Designing a minibinder for Terminal flower 1

The target is Terminal flower 1, with the sequence: MAKVSDPLVVGRVIGDVIESFSPTVKMTVTYNSNVKDIKSNSSQGQSLKQVYNGHELFPSAVTMKPKVEVHGGDMRSFFTLIMTDPDVPGPSDPYLREHLHWIVTDIPGTTDASFGREVVNYEMPRPNIGIHRFVFLLFKQNRRETVITVPSSRDRFSTRKFAEENELGLPVAAVFFNAQRETAARRR

The starting binder has the sequence: MTKSEIEKLMAELGKNDADYDQYMELYQIVFSSGDEELFDQYMKLDAEFEKEVLEEEEEEEEQ

Backbone model:
């Protein structure tokens, strides 16, 4: 019987970014692509795109920060969210690995990232060479305000080192999407 | 899709002037297979594609 492989292992997020971990919380990442089309039958004129491991999202759909919900935490727990791209400048020779896109700390359990403290502002993905993985990682904090260091550079960021320095331990959830350079013909 | 069929798709893609959409489609097929060996093969093919794209862009800038 074929076993369902862990998509974080197949996609090498485990290995390239983080170590193996046991998920203890569910994290939902949803982009609201604000593409308004007056010819559309949509009542909102919006496109909601949830991140699923290994699925493609177009850069035009991820220009604004997503909603990141935490499910299964309790209201006394706090979480740190990190978003990185390990494939910079491209996946075949990623000598700037990792590029840091976003850090939000002190996210209360049972809430979403908008209730946390944004310590590194969201930077939209701009992949140029090859298919890039954009990885969301959630860490459970030991206490409020566990994260006390702020990276000085987005390039050559190490999620492992950041987590170690700030006593974040292993992740409790992770998900990634793929994106590549977008031409006008592909935009939807 | 079988492993053999996927390997055929990779071989044909590498021979043609494939574009970004074709490489992403193949990625999705390989990733969905859950086969780490196929994924390794895909990444090697992608590296060749990346090199070709960079060389083409450099040539256009020199013109």
């Amino acid at each position: 019987m074929a076993k369902v492989s862990d998509p974080l292992v197949v996609g090498r997020v485990i290995g390239d970014v983080i170590e193996s971990f046991s998920p203890t919380v569910k994290m939902t990442v949803t982009y609201n692509s604000n593409v308004k089309d007056i010819k559309s039958n949509s009542s909102q004129g919006q496109s909601l795109k949830q991140v699923y491991n290994g699925h493609e999202l177009f850069p035009s759909a991820v220009t604004m920060k997503p909603k990141v919900e935490v499910h299964g935490g309790d209201m006394r727990s706090f979480f740190t969210l990190i978003m990185t791209d390990p494939d910079v400048p491209g996946p075949s020779d990623p000598y700037l690995r990792e590029h840091l896109h976003w850090i939000v700390t002190d996210i209360p359990g049972t809430t979403d990232a908008s209730f946390g403290r944004e310590v590194v502002n969201y930077e939209m993905p701009r992949p140029n060479i090859g298919i890039h993985r954009f990885v969301f990682l959630l860490f459970k904090q030991n206490r409020r305000e566990t994260v006390i260091t702020v990276p000085s550079s987005r390039d050559r960021f190490s999620t492992r080192k950041f987590a170690e320095e700030n006593e974040l331990g292993l992740p409790v959830a992770a998900v990634f999407f793929n994106a590549q350079r977008e031409t006008a013909a592909r935009r939807r | 899709m079988t492993k053999s069929e996927i390997e055929k798709l990779m071989a044909e893609l590498g021979k043609n002037d494939a574009d970004y959409d074709q490489y992403m489609e193949l990625y999705q097929i390989v990733f969905s297979s859950g086969d780490e060996e196929l994924f390794d093969q895909y990444m090697k093919l992608d590296a060749e594609f990346e090199k070709e794209v960079l060389e083409e862009e450099e040539e256009e800038e020199e013109q």

All structures and binding outcomes here are computed predictions rather than measurements.

Problem: In the first round, how does the binder carrying M24V, D40S and E50V compare with the starting design in affinity?

Solution: It is predicted to fall short and has no reliable binding pose. Binder Met24 originally nestles against target Glu56, Ile131 and Asn178 through Gln180, Asp40 forms a salt bridge with target Arg12, and Glu50 hydrogen-bonds to target Ser92. The replacements lack the same reach or charge, but their effects cannot be separated. The starting design remains the parent sequence, the best so far.

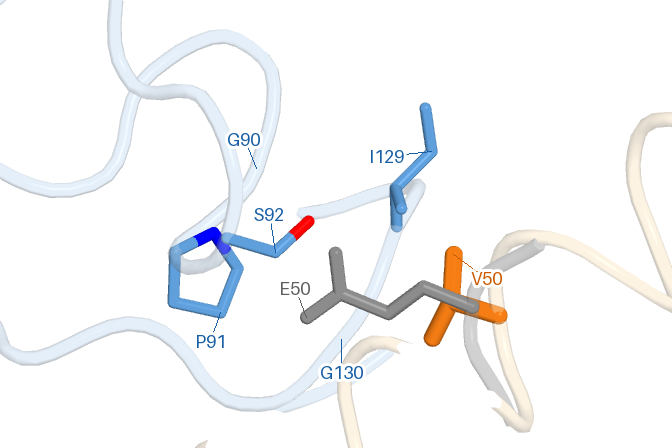
E50V overlaid on the parent's pose near target Pro91, Ser92 and Ile129, with the old side chain gray, the new one orange and the target blue. In every panel, a dashed line is a polar contact in that particular model; the description keeps to bonds found in a majority of the models.

Problem: Would A47V likely compromise the binder's hold?

Solution: Yes, the predicted hold weakens. Ala47, in the binder's third helix, only grazes target Ser92, and with valine no dependable pose emerges. A branched side chain may fit poorly in this parent sequence, so alanine stays.

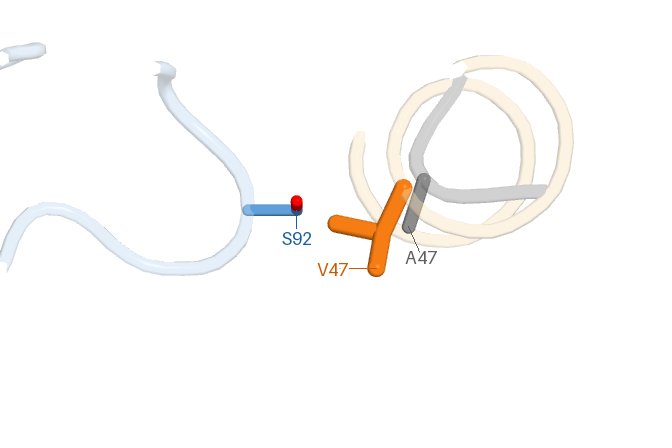
A47V overlaid on the parent's pose beside target Ser92.

Problem: State how Y20F alters the interaction.

Solution: The modelled interaction is essentially unaltered. In the binder's second helix, losing the hydroxyl removes a hydrogen bond to target Arg181, but the ring still rests against Arg181 and the backbone still bonds to target Gln180. The hydroxyl seems dispensable, and the parent sequence is unchanged.

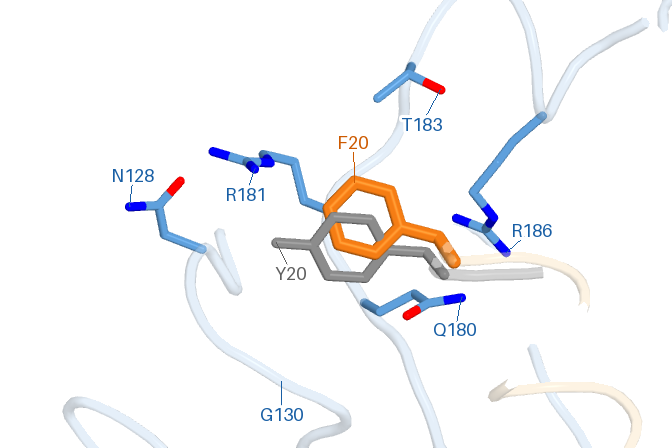
Y20F near target Gln180, Arg181 and Thr183.

Problem: Identify the combined impact of F39I, A47Y and E62N on binding strength.

Solution: Predicted strength decreases, and the pose becomes uncertain. In the parent sequence, Phe39 lies against target Arg12, Ala47 brushes Ser92 and Glu62 has no lasting contact. Losing a ring beside arginine or adding bulk at position 47 could be responsible. All three mutations are dropped.

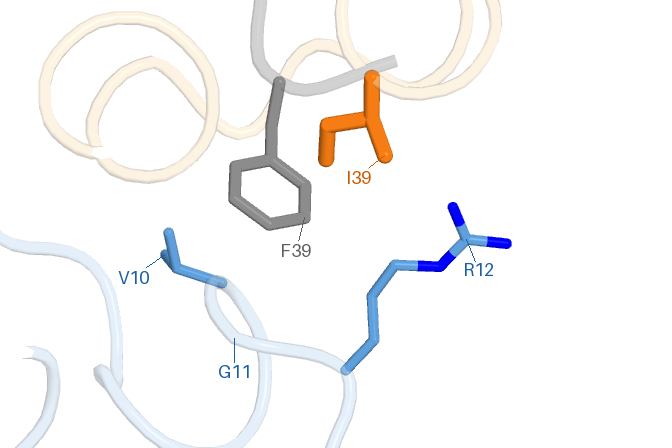
F39I near target Val10, Gly11 and Arg12.

Problem: Does the L13Q variant hold the target more tightly?

Solution: Yes, far more tightly in the prediction. Neither residue at this first-helix position steadily touches the target, yet the pose shifts. Binder Tyr20 leaves target Gln180 for Glu56, Phe58 and Ala185, and binder Asp21 stops leaning on target Arg186. The effect appears indirect, and the contacts do not explain its size. L13Q joins the parent sequence.

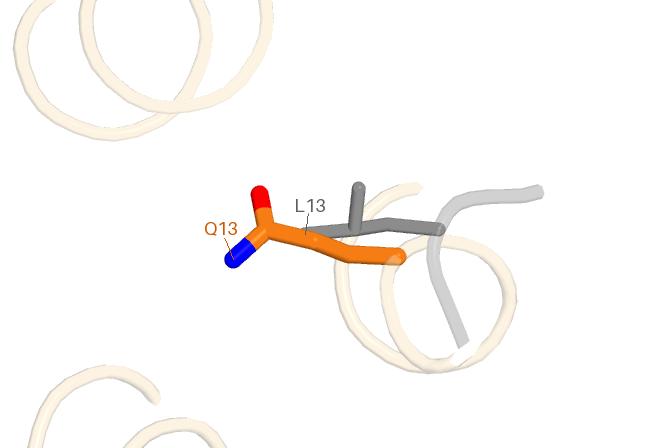
L13Q, with no target residue close enough to be drawn.

Problem: Does the D19M variant retain less affinity than the new parent sequence?

Solution: Yes, it is predicted to retain far less, with no trustworthy pose. Asp19, in the loop before the binder's second helix, sits against target Arg188. Methionine removes a negative charge beside that arginine, and perhaps also a cap for the helix. Aspartate stays.

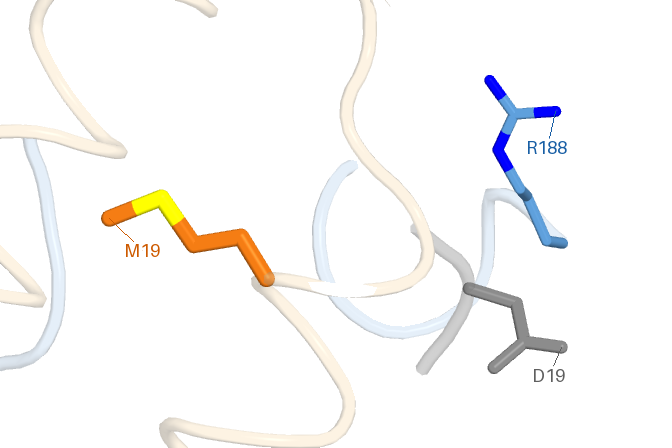
D19M overlaid on the parent's pose beside target Arg188.

Problem: How does a variant with F31M, E36G and K44M compare with the parent sequence?

Solution: Its computed affinity falls far short, and its placement is unresolved. Binder Phe31 had filled a patch formed by target Pro7, Val10, Asn53, Gly54 and Phe176. Glu36 had touched target Val9 and Val10 and paired with Arg12, while Lys44 had met Ser92. Losing the ring, losing the salt bridge or putting flexible glycine in a helix could each contribute. None is kept.

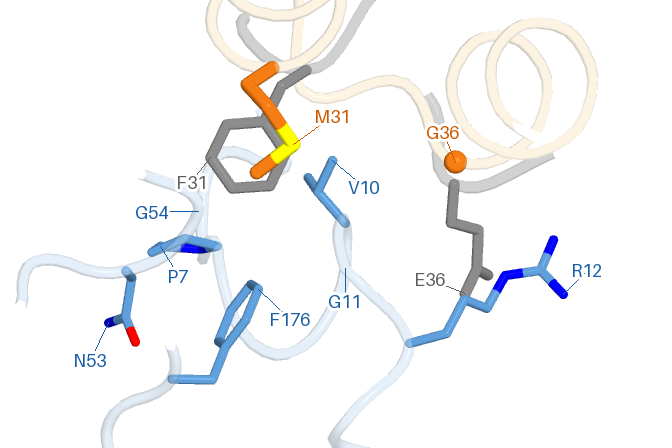
F31M and E36G near target Pro7, Val10, Arg12 and Phe176.

Problem: Would M24E, A47L and V53E together likely compromise the hold?

Solution: Yes, the predicted hold is much weaker, and no convincing pose remains. In the parent sequence, Met24 contacts target Glu56, Ala47 contacts Pro91 and Val53 skims Arg187. Glutamate at position 24 would put like charges together, a plausible but unisolated cause. The set is discarded.

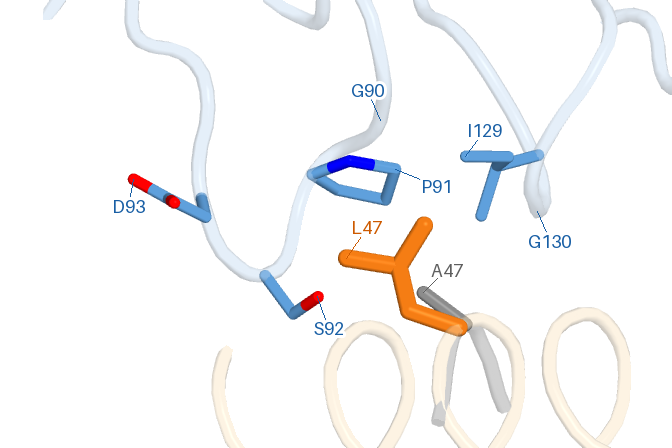
A47L overlaid on the parent's pose near target Pro91, Ser92 and Asp93.

Problem: State how D46Y alters the interaction.

Solution: The predicted interaction is enhanced. Asp46, in the binder's third helix, touches target Ile131. Tyrosine keeps that contact, reaches target Pro91 and hydrogen-bonds to the Ile131 backbone. A ring with a polar tip probably suits these nonpolar neighbors better than a charge does. The pose also shifts, bringing binder Tyr20 onto target Gly130 and Ile131 and letting binder Asp21 bond to target Gln180. D46Y is carried forward.

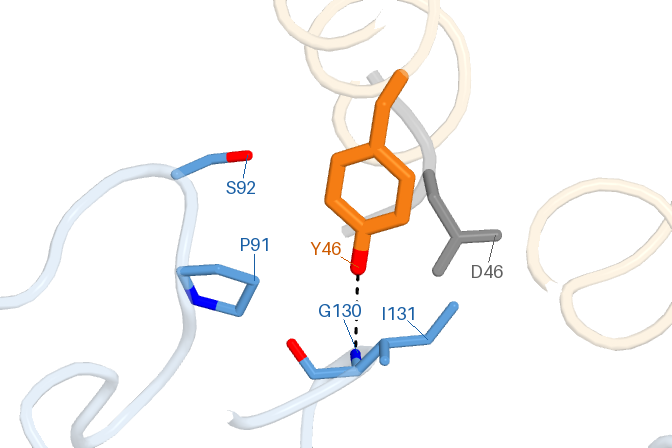
D46Y near target Pro91, Gly130 and Ile131.

Problem: Identify the impact of E55K on binding strength.

Solution: Computed strength is about the same. Neither side chain at this third-helix position has a steady target partner, which probably explains why the charge reversal is tolerated. The parent sequence keeps glutamate.

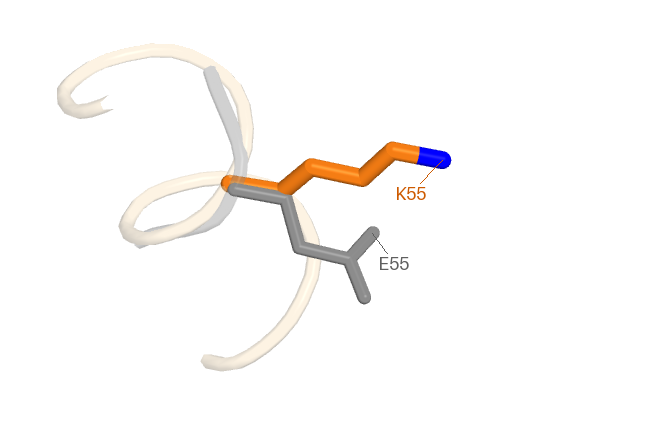
E55K, with no target residue near enough to be drawn.

Problem: Does a variant with Y20F, D21N and E60A hold on more tightly?

Solution: Seemingly not; its predicted grip stays similar. Binder Phe20 keeps target Gly130 but loses Ile131. Asn21 still bonds to target Gln180, giving up both a salt bridge to Arg186 and an unfavorable proximity to target Glu56. Position 60 has no steady contact either way. Elsewhere, binder Glu56 pairs with target Arg188. Gains and losses may cancel, and the parent sequence stands.

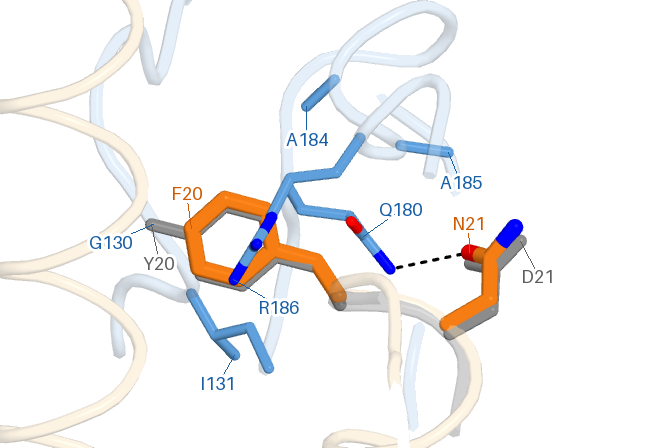
Y20F and D21N near target Gly130, Ile131, Gln180 and Arg186.

Problem: Does the A47I variant retain less affinity than the parent sequence?

Solution: Yes, far less is predicted. Isoleucine presses against target Ser92, which alanine hardly reaches, but three contacts disappear: binder Tyr20 with target Ile131, Met24 with Asn178, and Phe39 with Gly11. In this sequence, the extra bulk may disturb how the helices sit. The mutation is not adopted in this round.

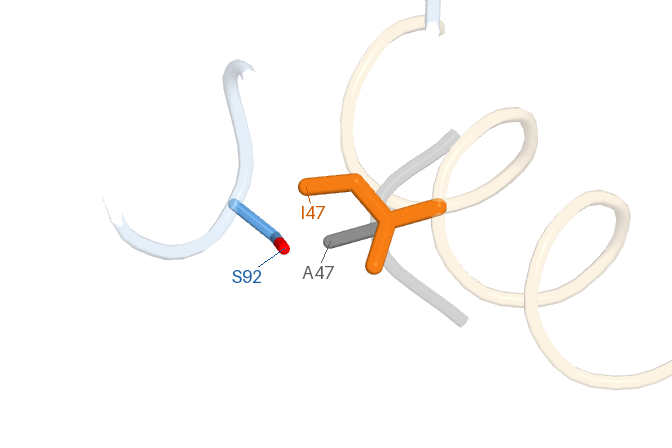
A47I beside target Ser92.

Problem: How does the L54I variant compare with the parent sequence in affinity?

Solution: It is expected to match closely. Both nonpolar side chains rest on target Ile129, so branching seems to matter little here. Added contacts from binder Gly34 to target Ser5 and binder Glu50 to Ile129 bring no clear benefit, and leucine stays.

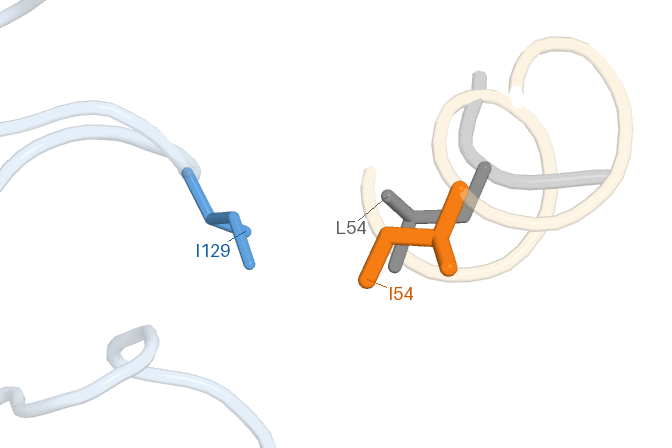
L54I beside target Ile129.

Problem: Would E50I likely compromise the hold?

Solution: Yes, the modelled hold weakens greatly, and the binder has no well-defined pose. Its Glu50 lies against target Pro91 and hydrogen-bonds to both the backbone and side chain of Ser92. Isoleucine cannot make those bonds, nor could valine in the first round, suggesting that this polar anchor matters. Glutamate is retained.

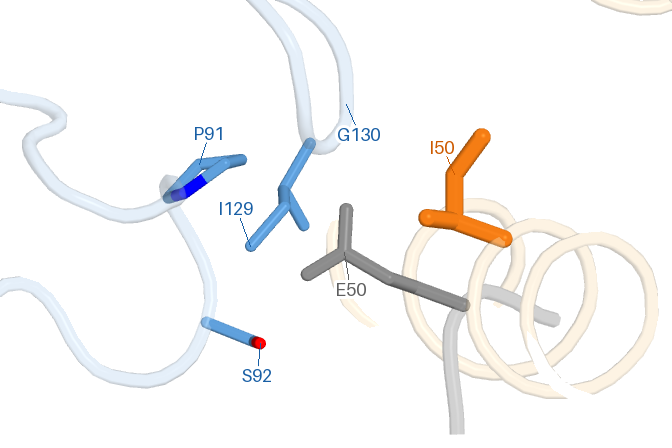
E50I near target Pro91, Ser92 and Ile129.

Problem: State how Q22D, A47I and E58K together alter the interaction.

Solution: The interaction is predicted to improve. Binder Ile47 again makes fuller contact with target Ser92, while positions 22 and 58 have no steady contact before or after. The binder's loop now engages target Arg188 through an Asp17 salt bridge, an Ala18 backbone hydrogen bond and contact with Asp19. Since A47I alone fares much worse, its effect appears to depend on one or both companions, though the contacts do not show how. All three enter the parent sequence.

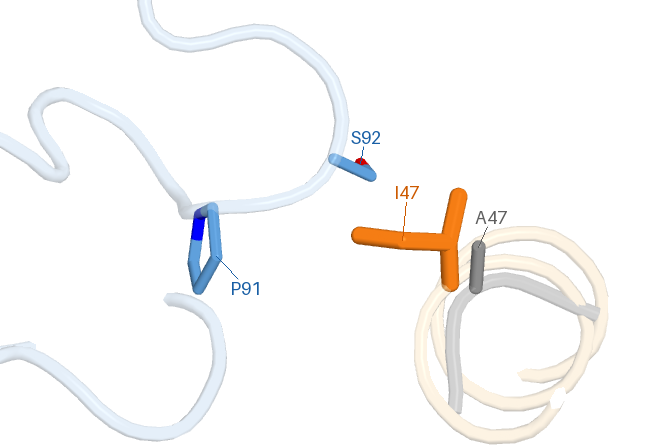
A47I near target Pro91 and Ser92.

Problem: Identify the impact of Q28N on binding strength.

Solution: Predicted strength is largely unaffected. Gln28, in the binder's second helix, hydrogen-bonds to the backbone of target Gly54, which the shorter asparagine scarcely reaches. That bond appears to contribute little, and the parent sequence keeps glutamine.

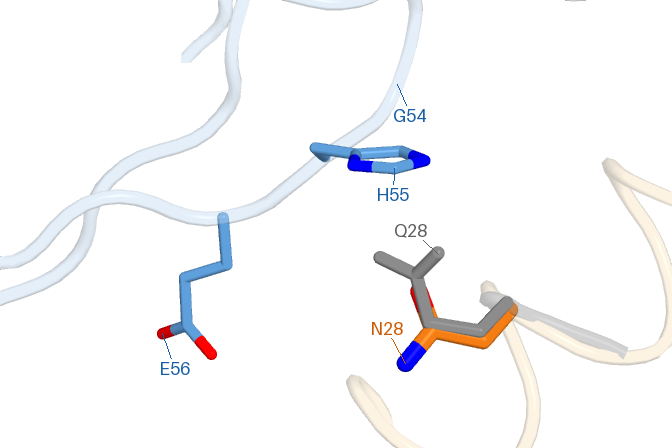
Q28N near target Gly54, His55 and Glu56.

The best design overall carries L13Q, Q22D, D46Y, A47I and E58K. It has a confidently modelled interface and is predicted to bind far better than the starting design.

Its sequence is: MTKSEIEKLMAEQGKNDADYDDYMELYQIVFSSGDEELFDQYMKLYIEFEKEVLEEEKEEEEQ

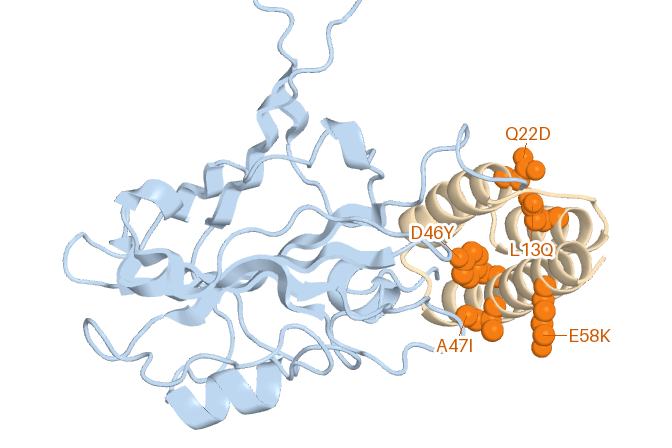
The whole final complex, with the target pale blue, the binder pale orange and side chains that differ from the start as orange spheres.

Against this target, the predictions favor a tyrosine at binder position 46 to cover target Pro91 and Ile131, a glutamate at 50 to bond with Ser92, and an aspartate at 19 beside Arg188. Acidic binder residues also pair with target arginines: Asp17 and Glu56 with Arg188, Asp21 with Arg186, and Asp40 with Arg12. Nonpolar contact comes from binder Met24 near target Ile131, Phe31 near Val10 and Phe176, and Phe39 near Arg12, although these positions are tested only in groups. Glutamine is strongly preferred to leucine at 13, despite making no steady contact.

The models tolerate either tyrosine or phenylalanine at binder position 20, leucine or isoleucine at 54, glutamine or asparagine at 28, and a charge reversal at 55. They argue against swapping Asp19 or Glu50 for nonpolar residues, and against enlarging Ala47 on its own, since a larger residue there is favored only as isoleucine accompanied by Q22D and E58K.